The target was a WG repeat-containing protein from Erysipelotrichia, possibly a single domain of it.

Target (residues given without a prefix): MQIVECFGKNVFVGKQMVGYIDREGIFINRKKFADITPEGVISRDNIEVGYVDEDGYIIVRDIEVGYIDTDNNFVFYPGNDF

Starting antibody Fv (heavy chain H: and light chain L:, each numbered sequentially): VH: EVQLVESGGGLIQPGGSLRLSCAASGLSISNKIMSWVRQAPGKGLEWVSVIIGEDQSYYADSVKGRFTISRDNSKNTLYLQMNSLRAEDTAVYYCARLRPPRASWGQGTLVTVSS VL: DIQMTQSPSSLSASVGDRVTITCQASQDISDYLNWYQQKPGKAPKLLIYDATSLQTGVPSRFSGSGSGTDFTFTISSLQPEDIATYYCQQDYYYLATFGQGTRLEIK

All structures were predicted, and the effect of each substitution was inferred from the modelled interface rather than measured.

Step 1 put phenylalanine in place of H:Asn31, tyrosine in place of H:Arg97 and alanine in place of L:Tyr94, and was predicted to be very harmful. In the starting design, H:Asn31 (CDR-H1) hydrogen-bonded to Tyr51 and the Glu64 backbone, H:Arg97 (CDR-H3) bonded to Tyr57 and formed a salt bridge with Glu64, and L:Tyr94 (CDR-L3) bonded to Asn80. The variant could not be placed reliably, perhaps because so much polar chemistry went at once. The starting design remained the current lead.

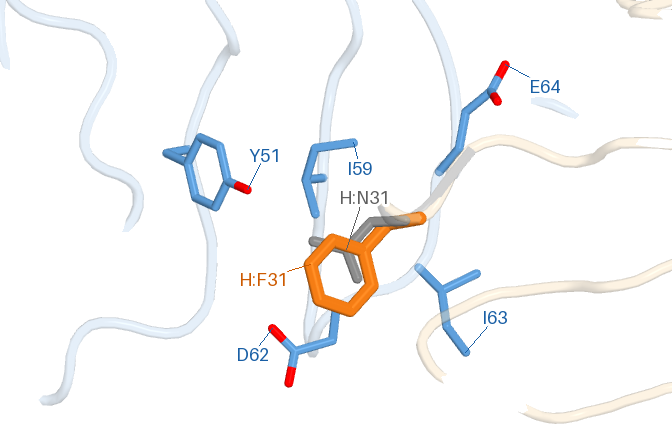
Phenylalanine in place of H:Asn31, overlaid on the earlier pose near Tyr51, Ile59, Asp62 and Glu64, with the old side chain gray, the new one orange and target residues blue. In every panel, a dashed line is a polar contact in that particular model; the text goes by what most predictions agree on, which may be fewer bonds.

Step 2, with tyrosine in place of H:Gly26 and phenylalanine in place of H:Ile52, was predicted to be harmless but no improvement, and was not kept. H:Tyr26 (CDR-H1) only grazed Asp55, as glycine had, while H:Phe52 (CDR-H2) lost faint contacts with Asp62 and Ile63. Both positions seemed peripheral enough to accept a ring.

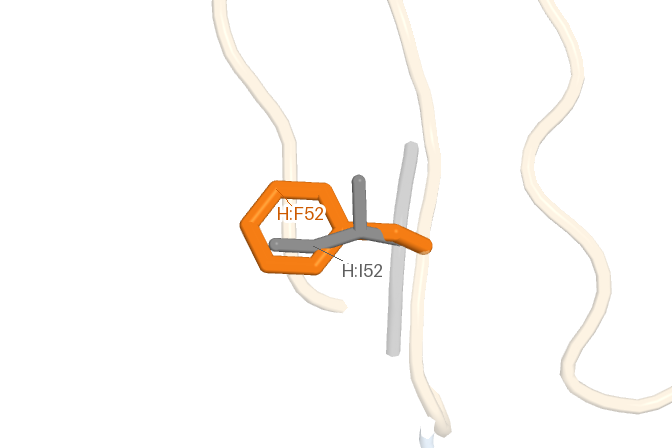
Phenylalanine in place of H:Ile52, with no target residue close enough to draw.

In step 3, valine in place of H:Ile52, isoleucine in place of H:Gly53 and phenylalanine in place of L:Tyr94 came out far behind in the prediction. No dependable binding geometry emerged. Phenylalanine lacked the hydroxyl suited to bonding Asn80, and a branched side chain at H:53, beside Asp62, may have crowded or distorted CDR-H2.

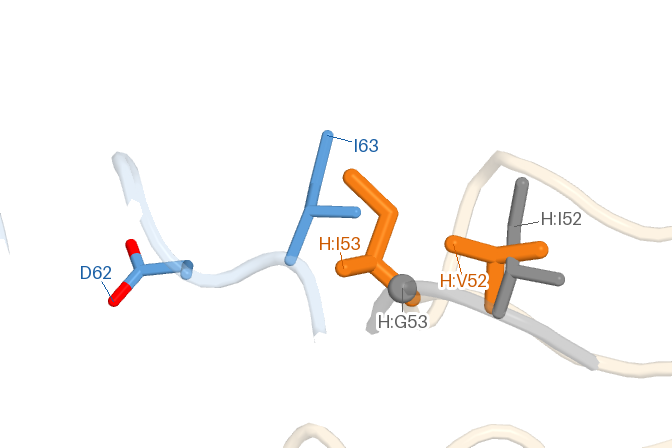
Isoleucine in place of H:Gly53 and valine in place of H:Ile52, near Asp62 and Ile63.

Predicted affinity was much lower in step 4, which had glycine in place of both H:Ser28 and H:Asn31, and threonine in place of L:Ser53. H:Ser28 had made a backbone hydrogen bond to Asp55, H:Asn31 had rested against Ile59 and Asp62, and L:Ser53 (CDR-L2) had only brushed Lys15. The variant's position was uncertain, possibly because the glycines loosened CDR-H1.

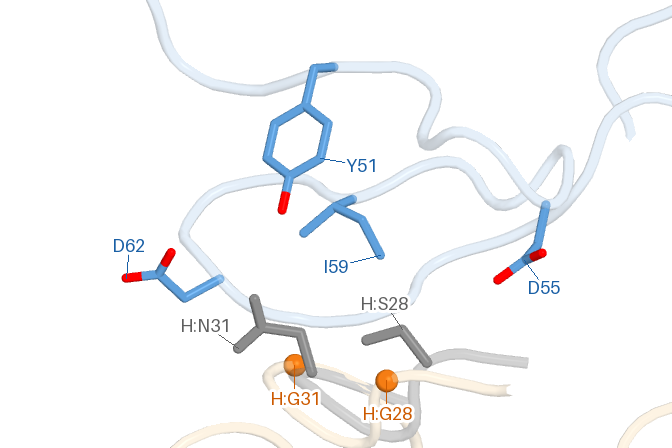
Glycine in place of H:Ser28 and H:Asn31, near Tyr51, Asp55, Ile59 and Asp62.

Step 5 combined tyrosine in place of H:Arg97 with isoleucine in place of L:Tyr32, and was predicted to diminish binding sharply. As in step 1, the charge that paired with Glu64 was gone and the model found no convincing complex. The CDR-L1 ring that lay against Gly14 and Pro78 was also removed, so either loss could have been responsible.

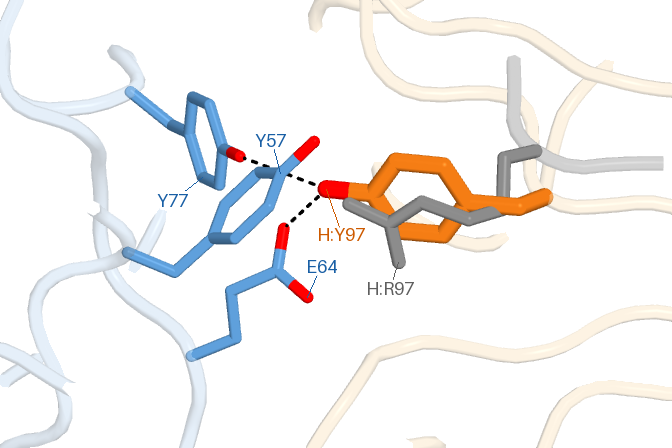
Tyrosine in place of H:Arg97, near Tyr57, Glu64 and Tyr77.

Aspartate in place of H:Arg99 and glutamine in place of L:Tyr32, in step 6, scored far below the current lead. H:Arg99 (CDR-H3) had leaned on Tyr77, and a short, negative side chain was probably a poor partner for that ring. The variant could not be positioned with confidence.

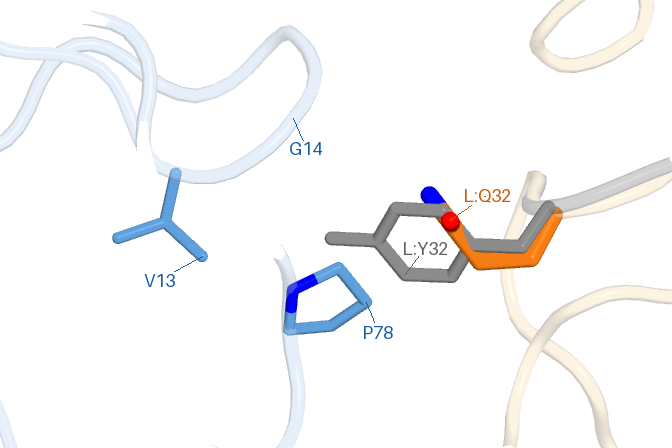
Glutamine in place of L:Tyr32, overlaid on the earlier pose near Val13, Gly14 and Pro78.

Step 7 introduced lysine in place of H:Asn31 and tryptophan in place of H:Arg99, and came out behind in the prediction. H:Lys31 kept the asparagine's contacts and added a salt bridge with Asp62, while H:Trp99 still met Tyr77. These contacts did not explain the decline, although bulk or lost charge at H:99 might have.

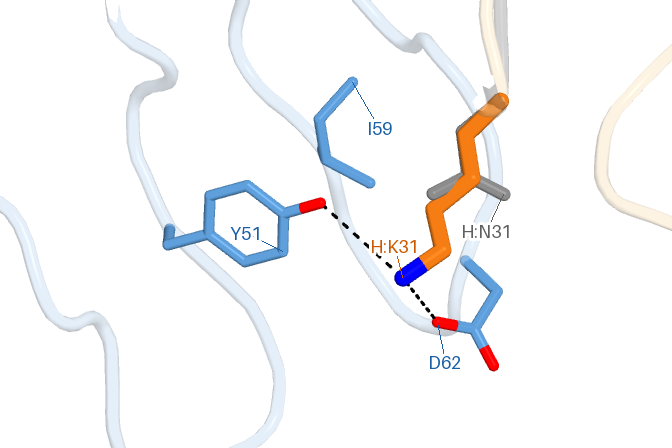
Lysine in place of H:Asn31, near Tyr51, Ile59 and Asp62.

In step 8, methionine in place of H:Ile33 and glutamine in place of L:Tyr32 were together predicted to be harmful. H:Met33 (CDR-H1) retained the backbone bond to Glu64 but lost isoleucine's packing against Glu64 and Tyr77. L:Gln32 reached Pro78 but not Gly14, and H:Lys32 lost contact with Ile59. The flexible replacements seemed to fill these surfaces less well.

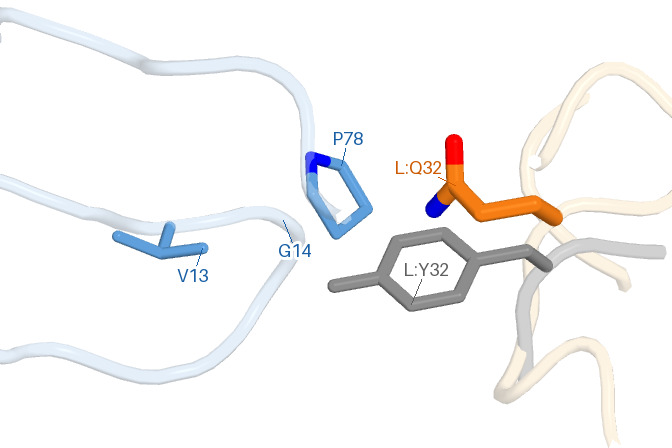
Glutamine in place of L:Tyr32, near Val13, Gly14 and Pro78.

Step 9 had tyrosine in place of H:Pro101, leucine in place of H:Arg102 and arginine in place of L:Tyr92, and its predicted affinity was far lower. In CDR-H3, H:Tyr101 kept contact with Tyr67 and added Asp69. However, H:Leu102 could not reproduce arginine's hydrogen bonds to the Asp55 and Ile68 backbones and scarcely reached Tyr57, a plausible source of the drop. L:Arg92 (CDR-L3) stayed marginal, like the tyrosine.

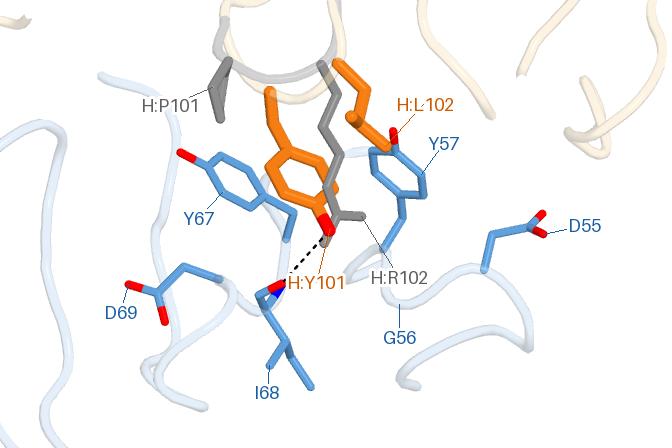
Tyrosine in place of H:Pro101 and leucine in place of H:Arg102, near Asp55, Tyr57, Tyr67, Ile68 and Asp69.

With tyrosine in place of both H:Ile52 and H:Arg102, step 10 scored below the current lead. H:Tyr102 settled against Tyr67 but gave up the backbone bonds and the Tyr57 contact. H:Tyr52 made no lasting contact, and since a similar ring had been tolerated there in step 2, H:102 was the likelier cause.

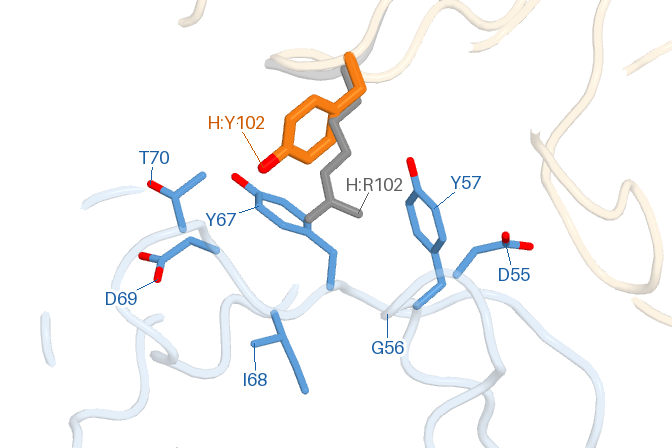
Tyrosine in place of H:Arg102, near Asp55, Tyr57, Tyr67 and Ile68.

Step 11, histidine in place of H:Arg99 with proline in place of L:Thr52, was predicted to diminish binding. Histidine preserved the Tyr77 contact, though it would be mostly uncharged. Proline, having no hydroxyl, lost the hydrogen bond from this CDR-L2 position to Lys15. Either change could have contributed.

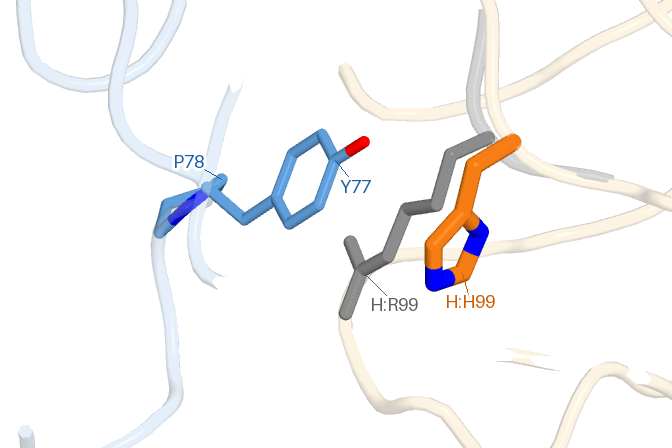
Histidine in place of H:Arg99, near Tyr77 and Pro78.

In step 12, aspartate in place of H:Asn31, serine in place of H:Lys32 and tyrosine in place of H:Ile33 were predicted to be severely harmful. H:Lys32 had formed salt bridges with Asp53 and Asp55 while lying along Tyr57, Ile59 and Glu64. Removing its charge and adding an acid near Asp62 probably set CDR-H1 against this acidic surface, and no credible arrangement was found.

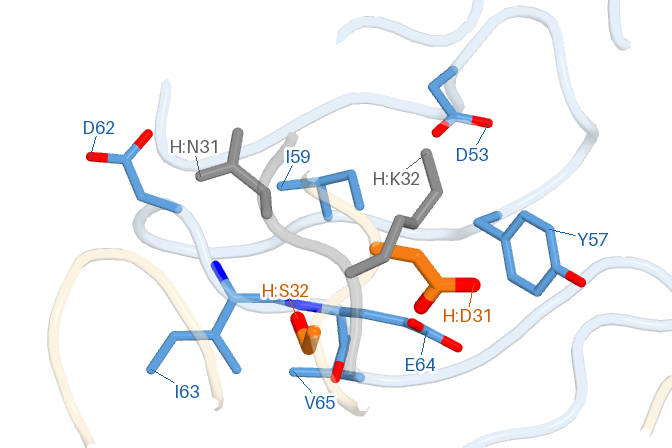
Aspartate in place of H:Asn31 and serine in place of H:Lys32, overlaid on the earlier pose near Asp53, Tyr57, Asp62 and Glu64.

Step 13 put methionine in place of both H:Leu27 and L:Tyr32, and tryptophan in place of H:Arg102, and came out far behind in the prediction. Leucine's CDR-H1 packing against Asp55 and Tyr57 faded to a light touch, L:Met32 missed Gly14, and H:Ile33 lost Tyr77. H:Trp102 contacted Tyr57 and Tyr67 but lacked arginine's backbone bonds. The damage appeared to be spread across the interface.

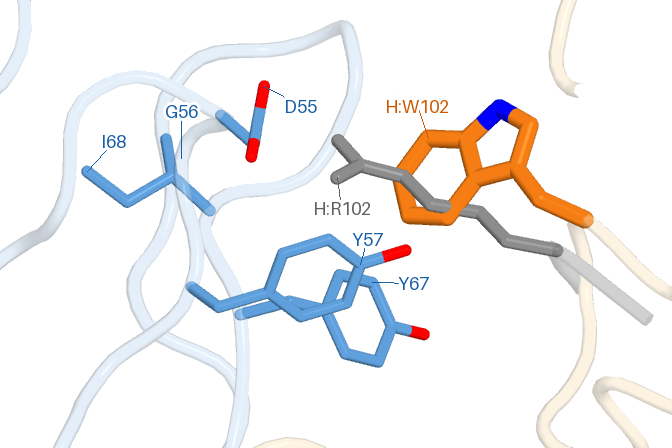
Tryptophan in place of H:Arg102, near Asp55, Tyr57, Tyr67 and Ile68.

Step 14 paired lysine in place of H:Asn31 with aspartate in place of L:Thr52, and was predicted to boost binding. H:Lys31 again added a salt bridge with Asp62 to the existing contacts, L:Asp52 turned the hydrogen bond with Lys15 into a salt bridge, and H:Arg102 gained packing against Tyr67. Each new charge faced an opposite one, which probably helped, though their effects were not separated. This variant became the current lead.

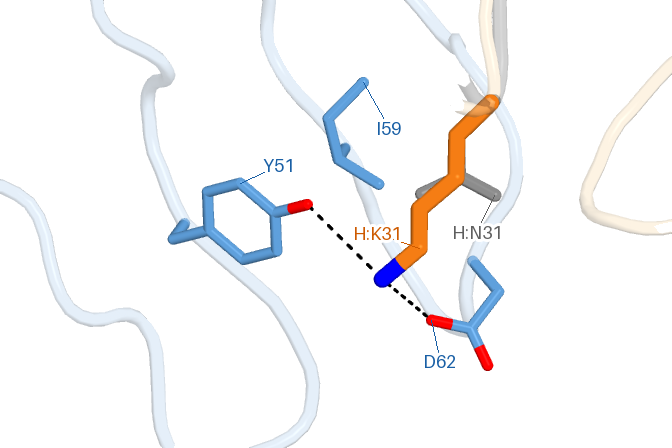
Lysine in place of H:Asn31, near Tyr51, Ile59 and Asp62.

In step 15, alanine in place of H:Ser57, lysine in place of H:Arg99 and glycine in place of H:Pro100 were predicted to be helpful, and all were carried forward. H:Lys99 kept the positive charge and the Tyr77 contact. H:57 (CDR-H2) remained off the interface, and H:Gly100 lost proline's slight touch on Tyr67. Elsewhere, L:Asp31 gained a salt bridge with Lys15, while L:Ser53 lost a bond to it and H:Lys31 lost Tyr51 and Ile59. This mixed exchange left the gain unexplained, though glycine may have let CDR-H3 relax.

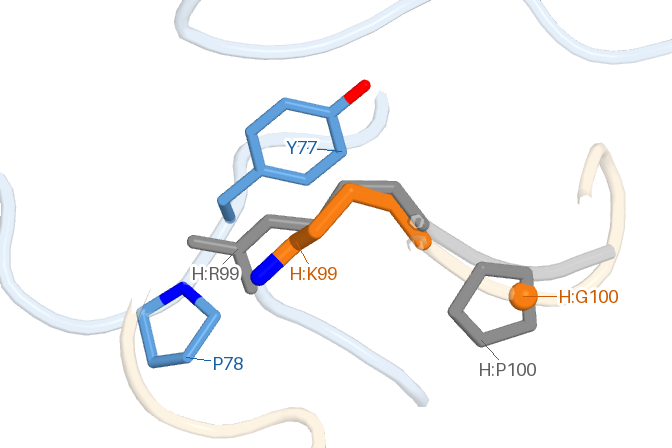
Lysine in place of H:Arg99 and glycine in place of H:Pro100, near Tyr77 and Pro78.

Serine in place of both H:Gly53 and H:Lys99, with arginine in place of L:Tyr92, left step 16 scoring far below the current lead. H:Ser99 seemed too short to cover Tyr77, whereas H:Ser53 still skimmed Ile63 and L:Arg92 still lay against Pro78. The L:Asp31 salt bridge with Lys15 disappeared, and a restored bond from H:Lys31 to Tyr51 apparently did not compensate.

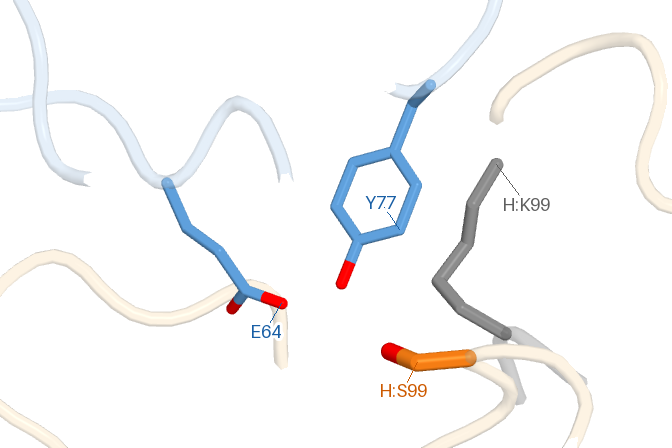
Serine in place of H:Lys99, near Glu64 and Tyr77.

Predicted affinity was lower in step 17, with phenylalanine in place of H:Ile33, leucine in place of H:Arg102 and histidine in place of L:Asp50. H:Phe33 held Glu64 but lost Tyr77, and H:Leu102 kept its tyrosine contacts without bonding to the Asp55 backbone. L:His50 (CDR-L2) added contact with Gly14 but lost the backbone bond to Lys15, and H:Arg97 no longer bonded to Tyr57. Packing alone did not seem to replace these polar links.

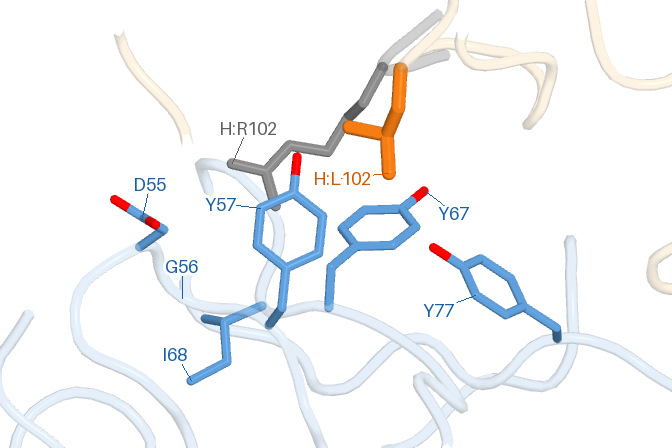
Leucine in place of H:Arg102, near Asp55, Tyr57 and Tyr67.

Step 18, with histidine in place of H:Ser28 and glycine in place of L:Asp52, was predicted to be neutral and was not adopted. H:His28 kept the backbone bond to Asp55 and added hydrogen bonds and packing with Glu54 and Asp55, while L:Gly52 gave up the salt bridge with Lys15. The effects may have cancelled, or both may have been small.

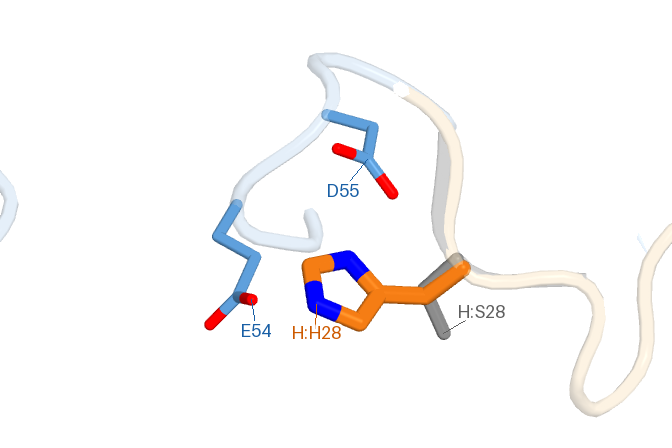
Histidine in place of H:Ser28, near Glu54 and Asp55.

The best design was that of step 15, carrying H:Lys31, H:Ala57, H:Lys99, H:Gly100 and L:Asp52. It came out ahead of the starting design in the prediction, with a moderately confident interface.

Final sequence: VH: EVQLVESGGGLIQPGGSLRLSCAASGLSISKKIMSWVRQAPGKGLEWVSVIIGEDQAYYADSVKGRFTISRDNSKNTLYLQMNSLRAEDTAVYYCARLKGPRASWGQGTLVTVSS VL: DIQMTQSPSSLSASVGDRVTITCQASQDISDYLNWYQQKPGKAPKLLIYDADSLQTGVPSRFSGSGSGTDFTFTISSLQPEDIATYYCQQDYYYLATFGQGTRLEIK

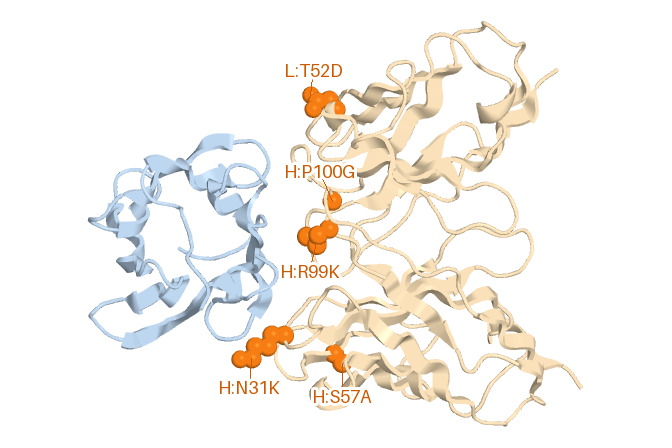
The final complex, with the target pale blue, the binder pale orange and side chains that differ from the start as orange spheres.

Because substitutions were always combined, preferences at single positions remained inferences. Overall, the predictions favored positive heavy-chain residues against the target's acidic patch: H:Lys31 at Asp62, H:Lys32 at Asp53 and Asp55, H:Arg97 at Glu64, and H:Arg102 bonding to the Asp55 backbone beside Tyr57 and Tyr67. Tyr77 was best met by a long, positive side chain at H:99 together with H:Ile33. On the light chain, the predictions favored acidic residues around Lys15 (L:Asp31, L:Asp50 and, less certainly, L:Asp52) and the ring of L:Tyr32 against Gly14 and Pro78.

They disfavored variants that traded H:Arg97 or H:Arg102 for aromatic or aliphatic residues, removed the charge at H:32 or H:99, replaced H:Ile33 or L:Tyr32, or added a side chain at H:Gly53. Extra hydrophobic bulk brought no predicted gain, whereas matching the target's charges while preserving the existing packing did.